# A minibinder against a horse galectin

A phenylalanine set in a helix stands out in this site on a galectin from Equus caballus, where the rest of the surface is made of β-strands and loops. The binder is a 65-residue miniprotein.

Target sequence: MCGARVYVTPTLNFLVSFQQNPPFPHMPMPFFTNIPGGLYASKSILVSGTILPVAQRFHINLHSGNDIAFHLDVRFDQNAVVRNTQINGTWGCEERNLSGKMPFTQGRSFLVRITCEAHCLRVEVNGGHLCEYEHRLQNLPNINKLEVAGDVQLSDVQI

Starting binder: DVKVTKEDREKAQREVDRKAKANLKYYREQKRKGIIASVTMNVYYKDENGKVLETDSVEVDLDAQ

Modelled complex:
Amino acid sequence: MCGARVYVTPTLNFLVSFQQNPPFPHMPMPFFTNIPGGLYASKSILVSGTILPVAQRFHINLHSGNDIAFHLDVRFDQNAVVRNTQINGTWGCEERNLSGKMPFTQGRSFLVRITCEAHCLRVEVNGGHLCEYEHRLQNLPNINKLEVAGDVQLSDVQI
Amino acid sequence: DVKVTKEDREKAQREVDRKAKANLKYYREQKRKGIIASVTMNVYYKDENGKVLETDSVEVDLDAQ
């Protein structure tokens, strides 16, 4: 009579030809772009690219002036995805919980969607849920700059 | 003992359909750009302790509609 727990996780099957002949010009790294009007409820940001074969780390930051409102740090050397906020140069408490397995794979493509909700950021990777992150900096319109850095080649960024 | 029930399989199908629908535009765009060939939904059925009882794989139909 006892049922099982069900987990569904997408896998994006990378084209070999993309690795040899990328369809887009290289984006410079680190990559910075403005988020016009900042964040608001229902706003989504999409980041896609390919993780280098020997990648150690990469991150996606959402900046609020000199603060980092949301730091999403993928650490292959720790097999972890670390989230945090930096205020006046000081890091808060790290969040590391994941709803499933580590969704980022060295040498593979990724698609990250960050959706701003009233109380949190919702993060999806390759169409699967990664985490929710309660807003620590509450002035959402001031969170208006995106940074991507580390051991990836970016393909697309949609604001 | 824990086993995979008909209810569990129906839940898995609903979750596959929901995730595919929610991300279909992304998957099609990535395929159109030549980044991916396909998307596979991997289904894991686990007991309360996390032991994998069964797995399944379903390819997302990127050419539907």

All structures and outcomes here are computed, so a change in binding is a prediction and never a measurement.

In the starting model, binder residues 37 to 46 form a strand that pairs with the target's backbone from Asn13 to Arg5. The binder's helix lies alongside, over target Val6, Val8, Leu111 and Arg113. In the loop between helix and strand, binder Ile35 meets the target's helical phenylalanine, Phe18. Each variant is built on the best design so far, the incumbent, and compared with it.

## Glu15Gln

Binder Glu15, in the helix, rests against target Val8. With glutamine there, the variant ranks about the same. Gln15 still touches Val8, while binder Tyr26 loses contact with target Arg113. The two side chains are similar in shape, so charge probably matters little here. The starting design remains the incumbent.

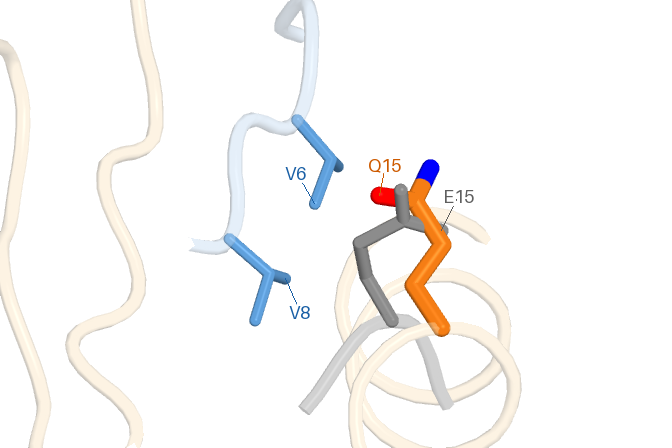
Glu15Gln beside target Val6 and Val8, with the old side chain in gray, the new one in orange and target residues in blue. Here and below, any dashes link polar atoms that lie close in one sampled model; the text goes by what most predictions agree on, which may be fewer bonds.

## Lys46Tyr

At the end of the binder's strand, Lys46 makes a backbone hydrogen bond with target Arg5 and lies against target Tyr7. Tyrosine leaves predicted affinity essentially unchanged. It keeps those interactions and adds packing on target Arg5 and Leu46. Binder Val43 and Tyr44 also gain contacts, but binder Lys11 and Tyr26 lose theirs, so gains and losses may cancel. The change is not kept.

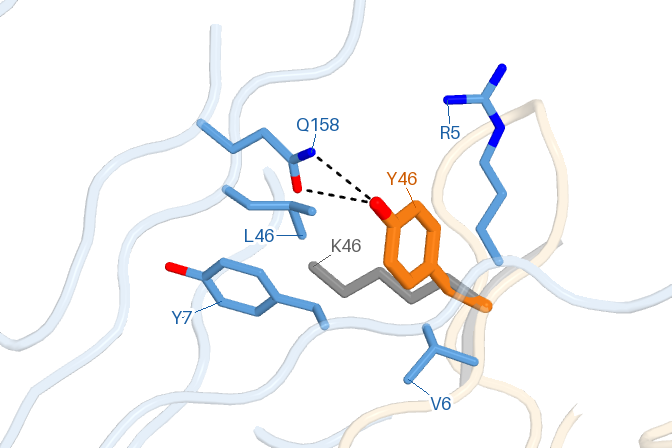
Lys46Tyr near target Arg5, Tyr7 and Leu46, with the old binder laid onto the new pose.

## Asp8Lys + Tyr26Phe + Met41Phe

In the binder's helix, Asp8 touches target Gly3 and Ala4 and hydrogen-bonds to the Ala4 backbone, while Tyr26 lies on target Leu111 and Arg113. In its strand, Met41 covers target Val8 and Pro10. This variant ranks better and becomes the incumbent.

Lys8 keeps the bond to Ala4 and now packs against target Val6. Phe26 adds target Leu46 to its partners, and Phe41 covers the same pair as the methionine did. Elsewhere, binder Asn23 and Lys33 gain hydrogen bonds to target Arg113 and Gln158 respectively, while binder Lys11 leaves Val6 and binder Lys19 loses its bond to Val8. Better nonpolar packing is a plausible cause, but this variant cannot apportion credit among the changes.

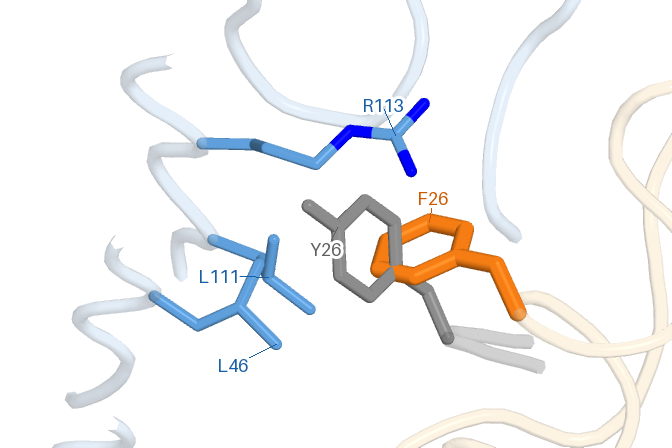
Tyr26Phe with target Leu46, Leu111 and Arg113.

## Thr40Ser

Thr40, in the binder's strand, pairs with the backbone of target Thr11 and hydrogen-bonds to target Asn13. With serine, predicted binding is far weaker, and no reliable pose emerges. Serine retains a hydroxyl, so the contacts alone do not explain this. Threonine's β-branched side chain favors a strand and may help hold the pairing in shape. Thr40 stays.

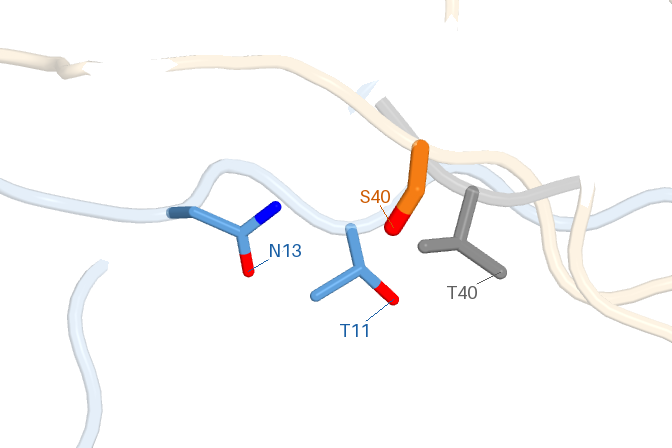
Thr40Ser beside target Thr11 and Asn13.

## Ala37Glu

Binder Ala37 begins the strand, bonding backbone to backbone with target Asn13 and touching target Leu15. Predicted affinity rises with glutamate, and the change is carried forward. Glu37 keeps both interactions and also packs against Asn13, while binder Gln30 gains a hydrogen bond to target Gln158. No salt bridge appears, so the benefit may come from the longer side chain covering more of the target's strand.

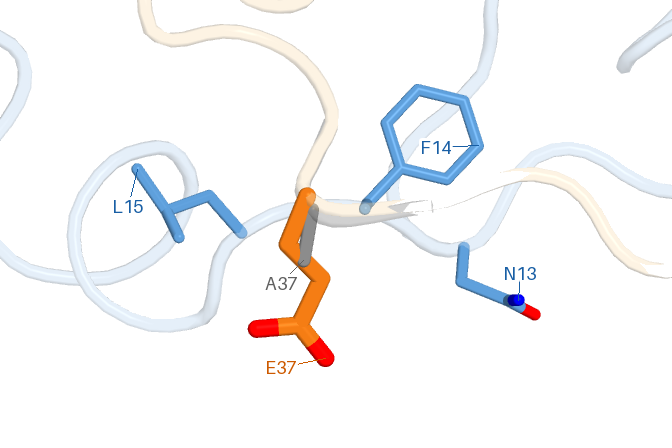
Ala37Glu with target Asn13, Phe14 and Leu15.

## Phe41Val

From the binder's strand, Phe41 lies over target Val8 and Pro10. The valine variant is predicted to bind far worse and cannot be placed with confidence. Valine is hydrophobic and well suited to strands, but it probably lacks the reach of phenylalanine or the original methionine. The incumbent keeps Phe41.

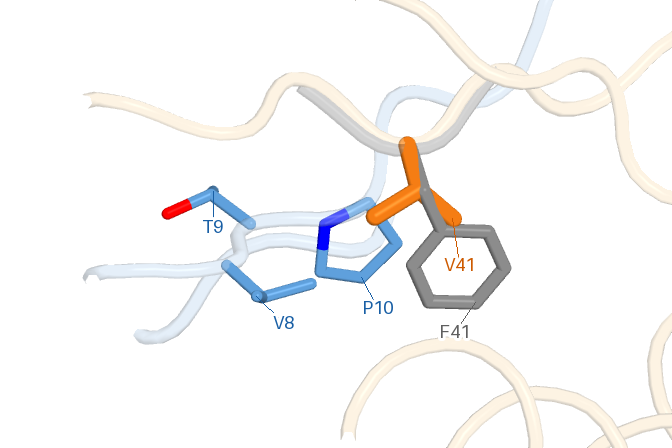
Phe41Val near target Val8, Thr9 and Pro10, with the variant laid onto the earlier design's pose.

## Phe26Tyr

Binder Phe26 sits in the helix against target Leu46 and Arg113, and this change restores the starting residue. It ranks far worse, with no dependable model of the complex, so Phe26 is retained. The added hydroxyl may be hard to accommodate near the leucine. The starting design does dock with tyrosine here, however, so the penalty seems to depend on the other changes made since.

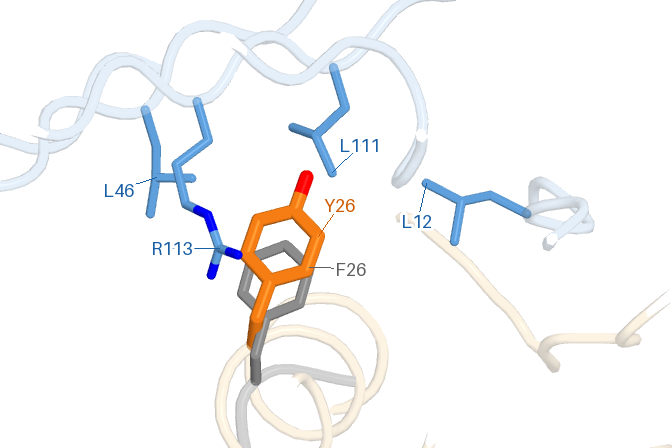
Phe26Tyr among target Leu12, Leu46, Leu111 and Arg113.

## Gln30His

One helical turn along, binder Gln30 touches target Leu111 and hydrogen-bonds to target Gln158. Histidine makes predicted affinity fall steeply and leaves the binding mode uncertain. A rigid ring may be unable to lie along the leucine and reach Gln158 as the flexible amide does. The change is dropped.

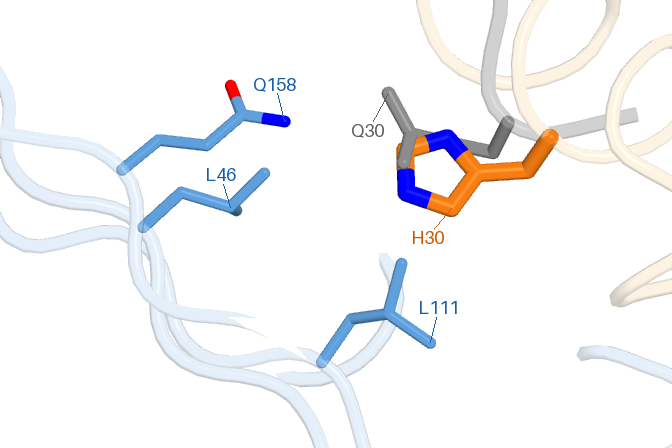
Gln30His with target Leu46, Leu111 and Gln158.

## Ile35Val

Ile35, in the binder's loop, packs against target Phe14 and Phe18 and makes a backbone hydrogen bond with target Leu15. The valine variant ranks worse and is set aside. Val35 preserves all these interactions, but binder Gln30 and Lys33 both lose hold of target Gln158. Removing one carbon may loosen the fit enough to shift the nearby end of the helix.

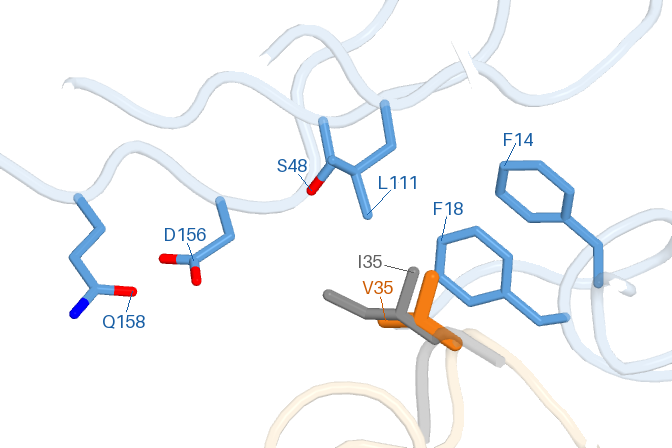
Ile35Val with target Phe14, Phe18 and Gln158 among the surrounding residues.

## Val16Glu + Gln30Glu + Ile35Leu

In the binder's helix, Val16 touches target Val8, and Gln30 meets target Leu111 and Gln158. Its loop residue Ile35 lies against target Phe14 and Phe18. Together, the changes give much weaker predicted binding and no trustworthy pose. Placing carboxylates beside nonpolar residues could be costly, as could reshaping the loop side chain, but this variant does not separate those effects. None is kept.

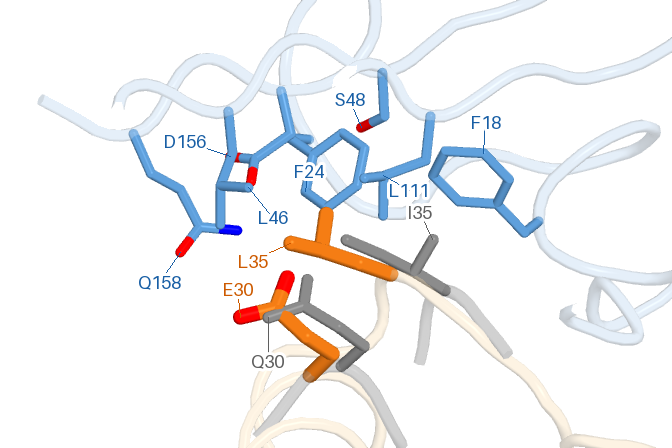
Ile35Leu and Gln30Glu near target Phe18, Leu111 and Gln158, with the variant laid onto the earlier design's pose.

## Ile35Leu

Here binder Ile35, the partner of target Phe14 and Phe18, is changed alone. Predicted affinity falls sharply, again without a credible complex, and isoleucine stays. This change could therefore account for the preceding result by itself, which leaves the two glutamates unjudged. Leucine matches isoleucine in size but branches farther from the backbone, suggesting that shape matters more than bulk.

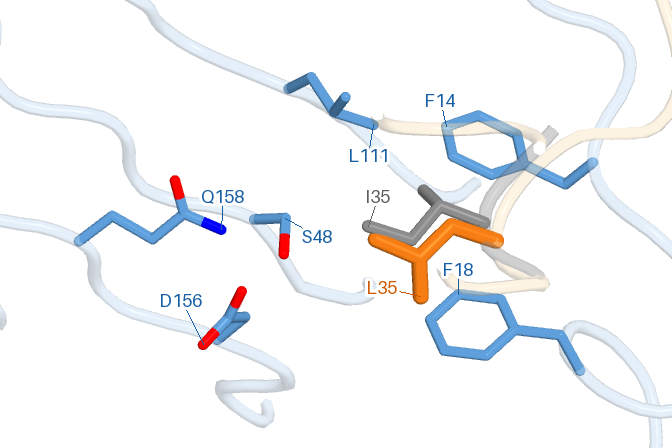
Ile35Leu beside target Phe14 and Phe18.

## Tyr44Trp

Binder Tyr44 contributes a backbone hydrogen bond to target Tyr7 within the strand pairing. Tryptophan ranks far worse, and its complex cannot be modelled reliably. The contacts offer little explanation, since tryptophan could make the same backbone bond, though its larger ring may crowd its neighbors. The incumbent is unchanged.

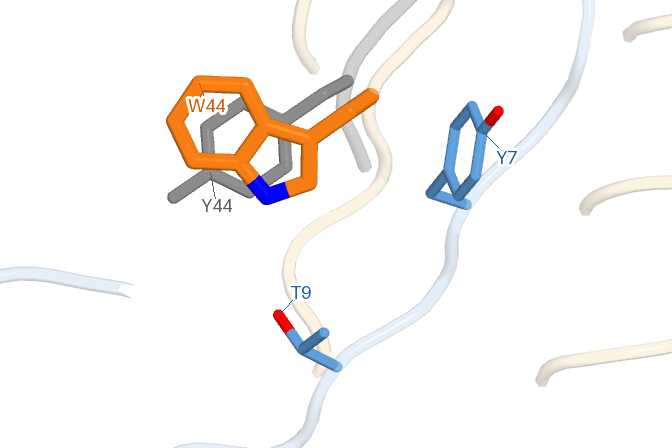
Tyr44Trp next to target Tyr7 and Thr9.

## Ala12Met + Ile36Ala + Lys46Gln

Binder Ala12, in the helix, only grazes target Val6 and Val8. Ile36, in the binder's loop, lies along target Leu12, Asn13 and Phe14, and Lys46 in its strand meets target Arg5 and Tyr7. The combination is predicted to bind much worse, has no well-defined pose and is discarded. Alanine would give up much of the loop's packing and methionine might crowd the helix, but neither effect is isolated from the other or from Lys46Gln.

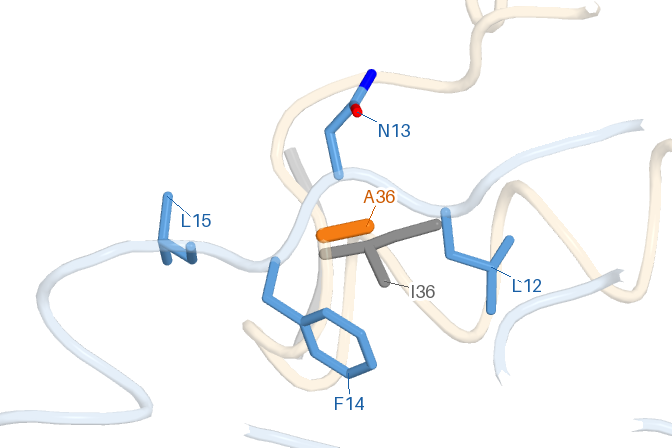
Ile36Ala along target Leu12, Asn13, Phe14 and Leu15, with the variant laid onto the earlier design's pose.

## Thr40Glu + Asn42Tyr + Glu48Lys

Binder Thr40 and Asn42 pair with the backbones of target Thr11 and Thr9, and they also hydrogen-bond to target Asn13 and Thr11 respectively. Binder Glu48, in a loop, just brushes target Cys2. Predicted binding is far weaker with these changes, and the placement of the binder is unresolved. Larger side chains may disrupt the polar network across the paired strands, although no single change can be blamed. All are left behind.

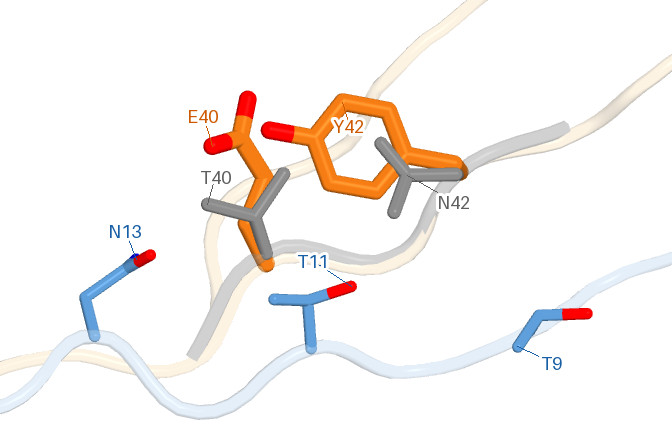
Asn42Tyr and Thr40Glu near target Thr9, Thr11 and Asn13, with the variant laid onto the earlier design's pose.

## Ile35Met

This change puts an unbranched side chain in place of binder Ile35, which rests on target Phe14 and Phe18. The variant ranks far below the incumbent and yields no convincing pose, so Ile35 remains. Valine, which shares isoleucine's β-branch, at least preserves the pose, whereas leucine and methionine do not. The loop thus appears to need that branch, with isoleucine filling the space best.

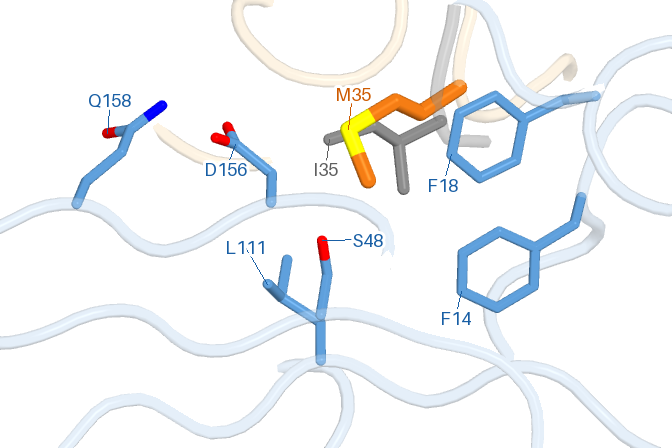
Ile35Met beside target Phe14 and Phe18.

## Asn23Glu

From the binder's helix, Asn23 hydrogen-bonds to target Arg113. With glutamate, predicted affinity rises greatly, and this variant becomes the incumbent. Glu23 forms a salt bridge with the same arginine. Its extra length and negative charge suit the positive guanidinium group, which is the likely source of the gain.

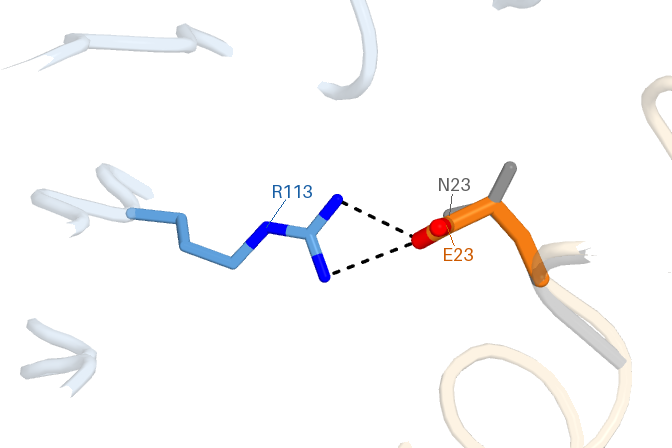
Asn23Glu with target Arg113.

## Phe41Asn

Binder Phe41 supplies the strand's nonpolar contact with target Val8 and Pro10. With asparagine, the design is predicted to bind far worse. The binder adopts a different pose, in which Asn41 touches target Phe14. Together with the valine result, this suggests that the original arrangement needs a large hydrophobic side chain here. Phe41 is kept.

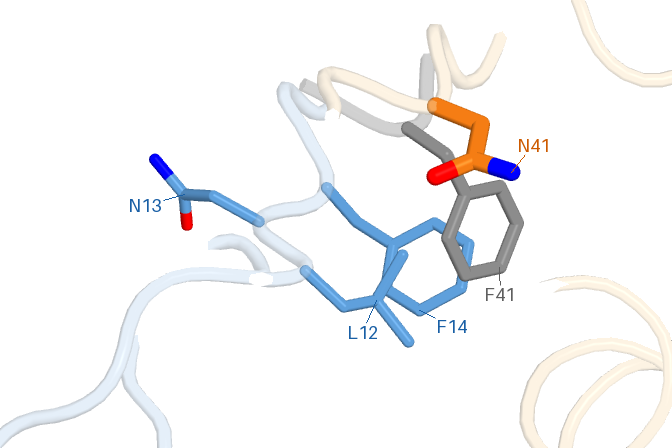
Phe41Asn near target Leu12, Asn13 and Phe14, with the old binder laid onto the new pose.

## Val43Arg

Val43, in the binder's strand, makes only light contact with target Val6, Tyr7 and Val8. Arginine ranks far worse and is not adopted. Arg43 merely skims Tyr7 and Val8, and although binder Tyr44 gains packing on Tyr7, binder Asn42 loses a hydrogen bond to the backbone of target Thr9. These shifts are small for so large a drop. A long, charged side chain may fit poorly near the target's valines or destabilize the binder itself.

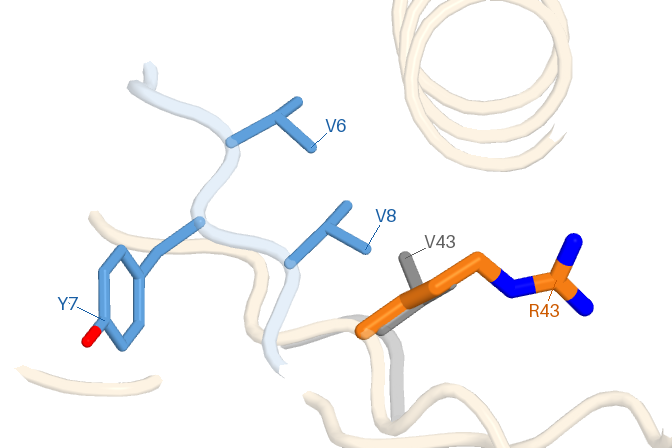
Val43Arg beside target Val6, Tyr7 and Val8.

## The final design

The best design overall carries Asp8Lys + Asn23Glu + Tyr26Phe + Ala37Glu + Met41Phe. It ranks far better than the start, and its interface is predicted with confidence.

Final binder: DVKVTKEKREKAQREVDRKAKAELKFYREQKRKGIIESVTFNVYYKDENGKVLETDSVEVDLDAQ

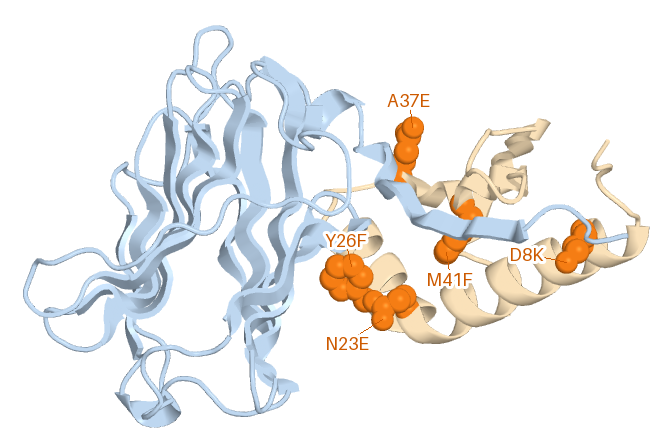
The whole final complex, with the target in pale blue, the binder in pale orange and the side chains that differ from the start as orange spheres.

## What this target wants

The predictions favor a binder strand paired with the target's backbone from Arg5 to Asn13. Along it, they favor Glu37 against target Asn13 and Leu15, a β-branched Thr40, and a large hydrophobe such as Phe41 over target Val8 and Pro10. Asn42 supplies hydrogen bonds to target Thr9 and Thr11, though it is never changed alone.

In the helix, the clearest predicted gain comes from Glu23 opposite target Arg113. Beside it, the models prefer Phe26 against target Leu46, and Gln30 reaching target Gln158. Binder Lys33 also forms a salt bridge with target Asp156 in the final model, but its value is untested. In the loop, Ile35 is the preferred partner for target Phe14 and Phe18.

Binder positions 15 and 46 each tolerate the one substitution tried alone. The predictions argue against a short or polar side chain at 41, serine at 40, histidine at 30, arginine at 43, tryptophan at 44 and, in this background, tyrosine at 26. They also disfavor valine, leucine and methionine at 35, where even a conservative change weakens predicted binding.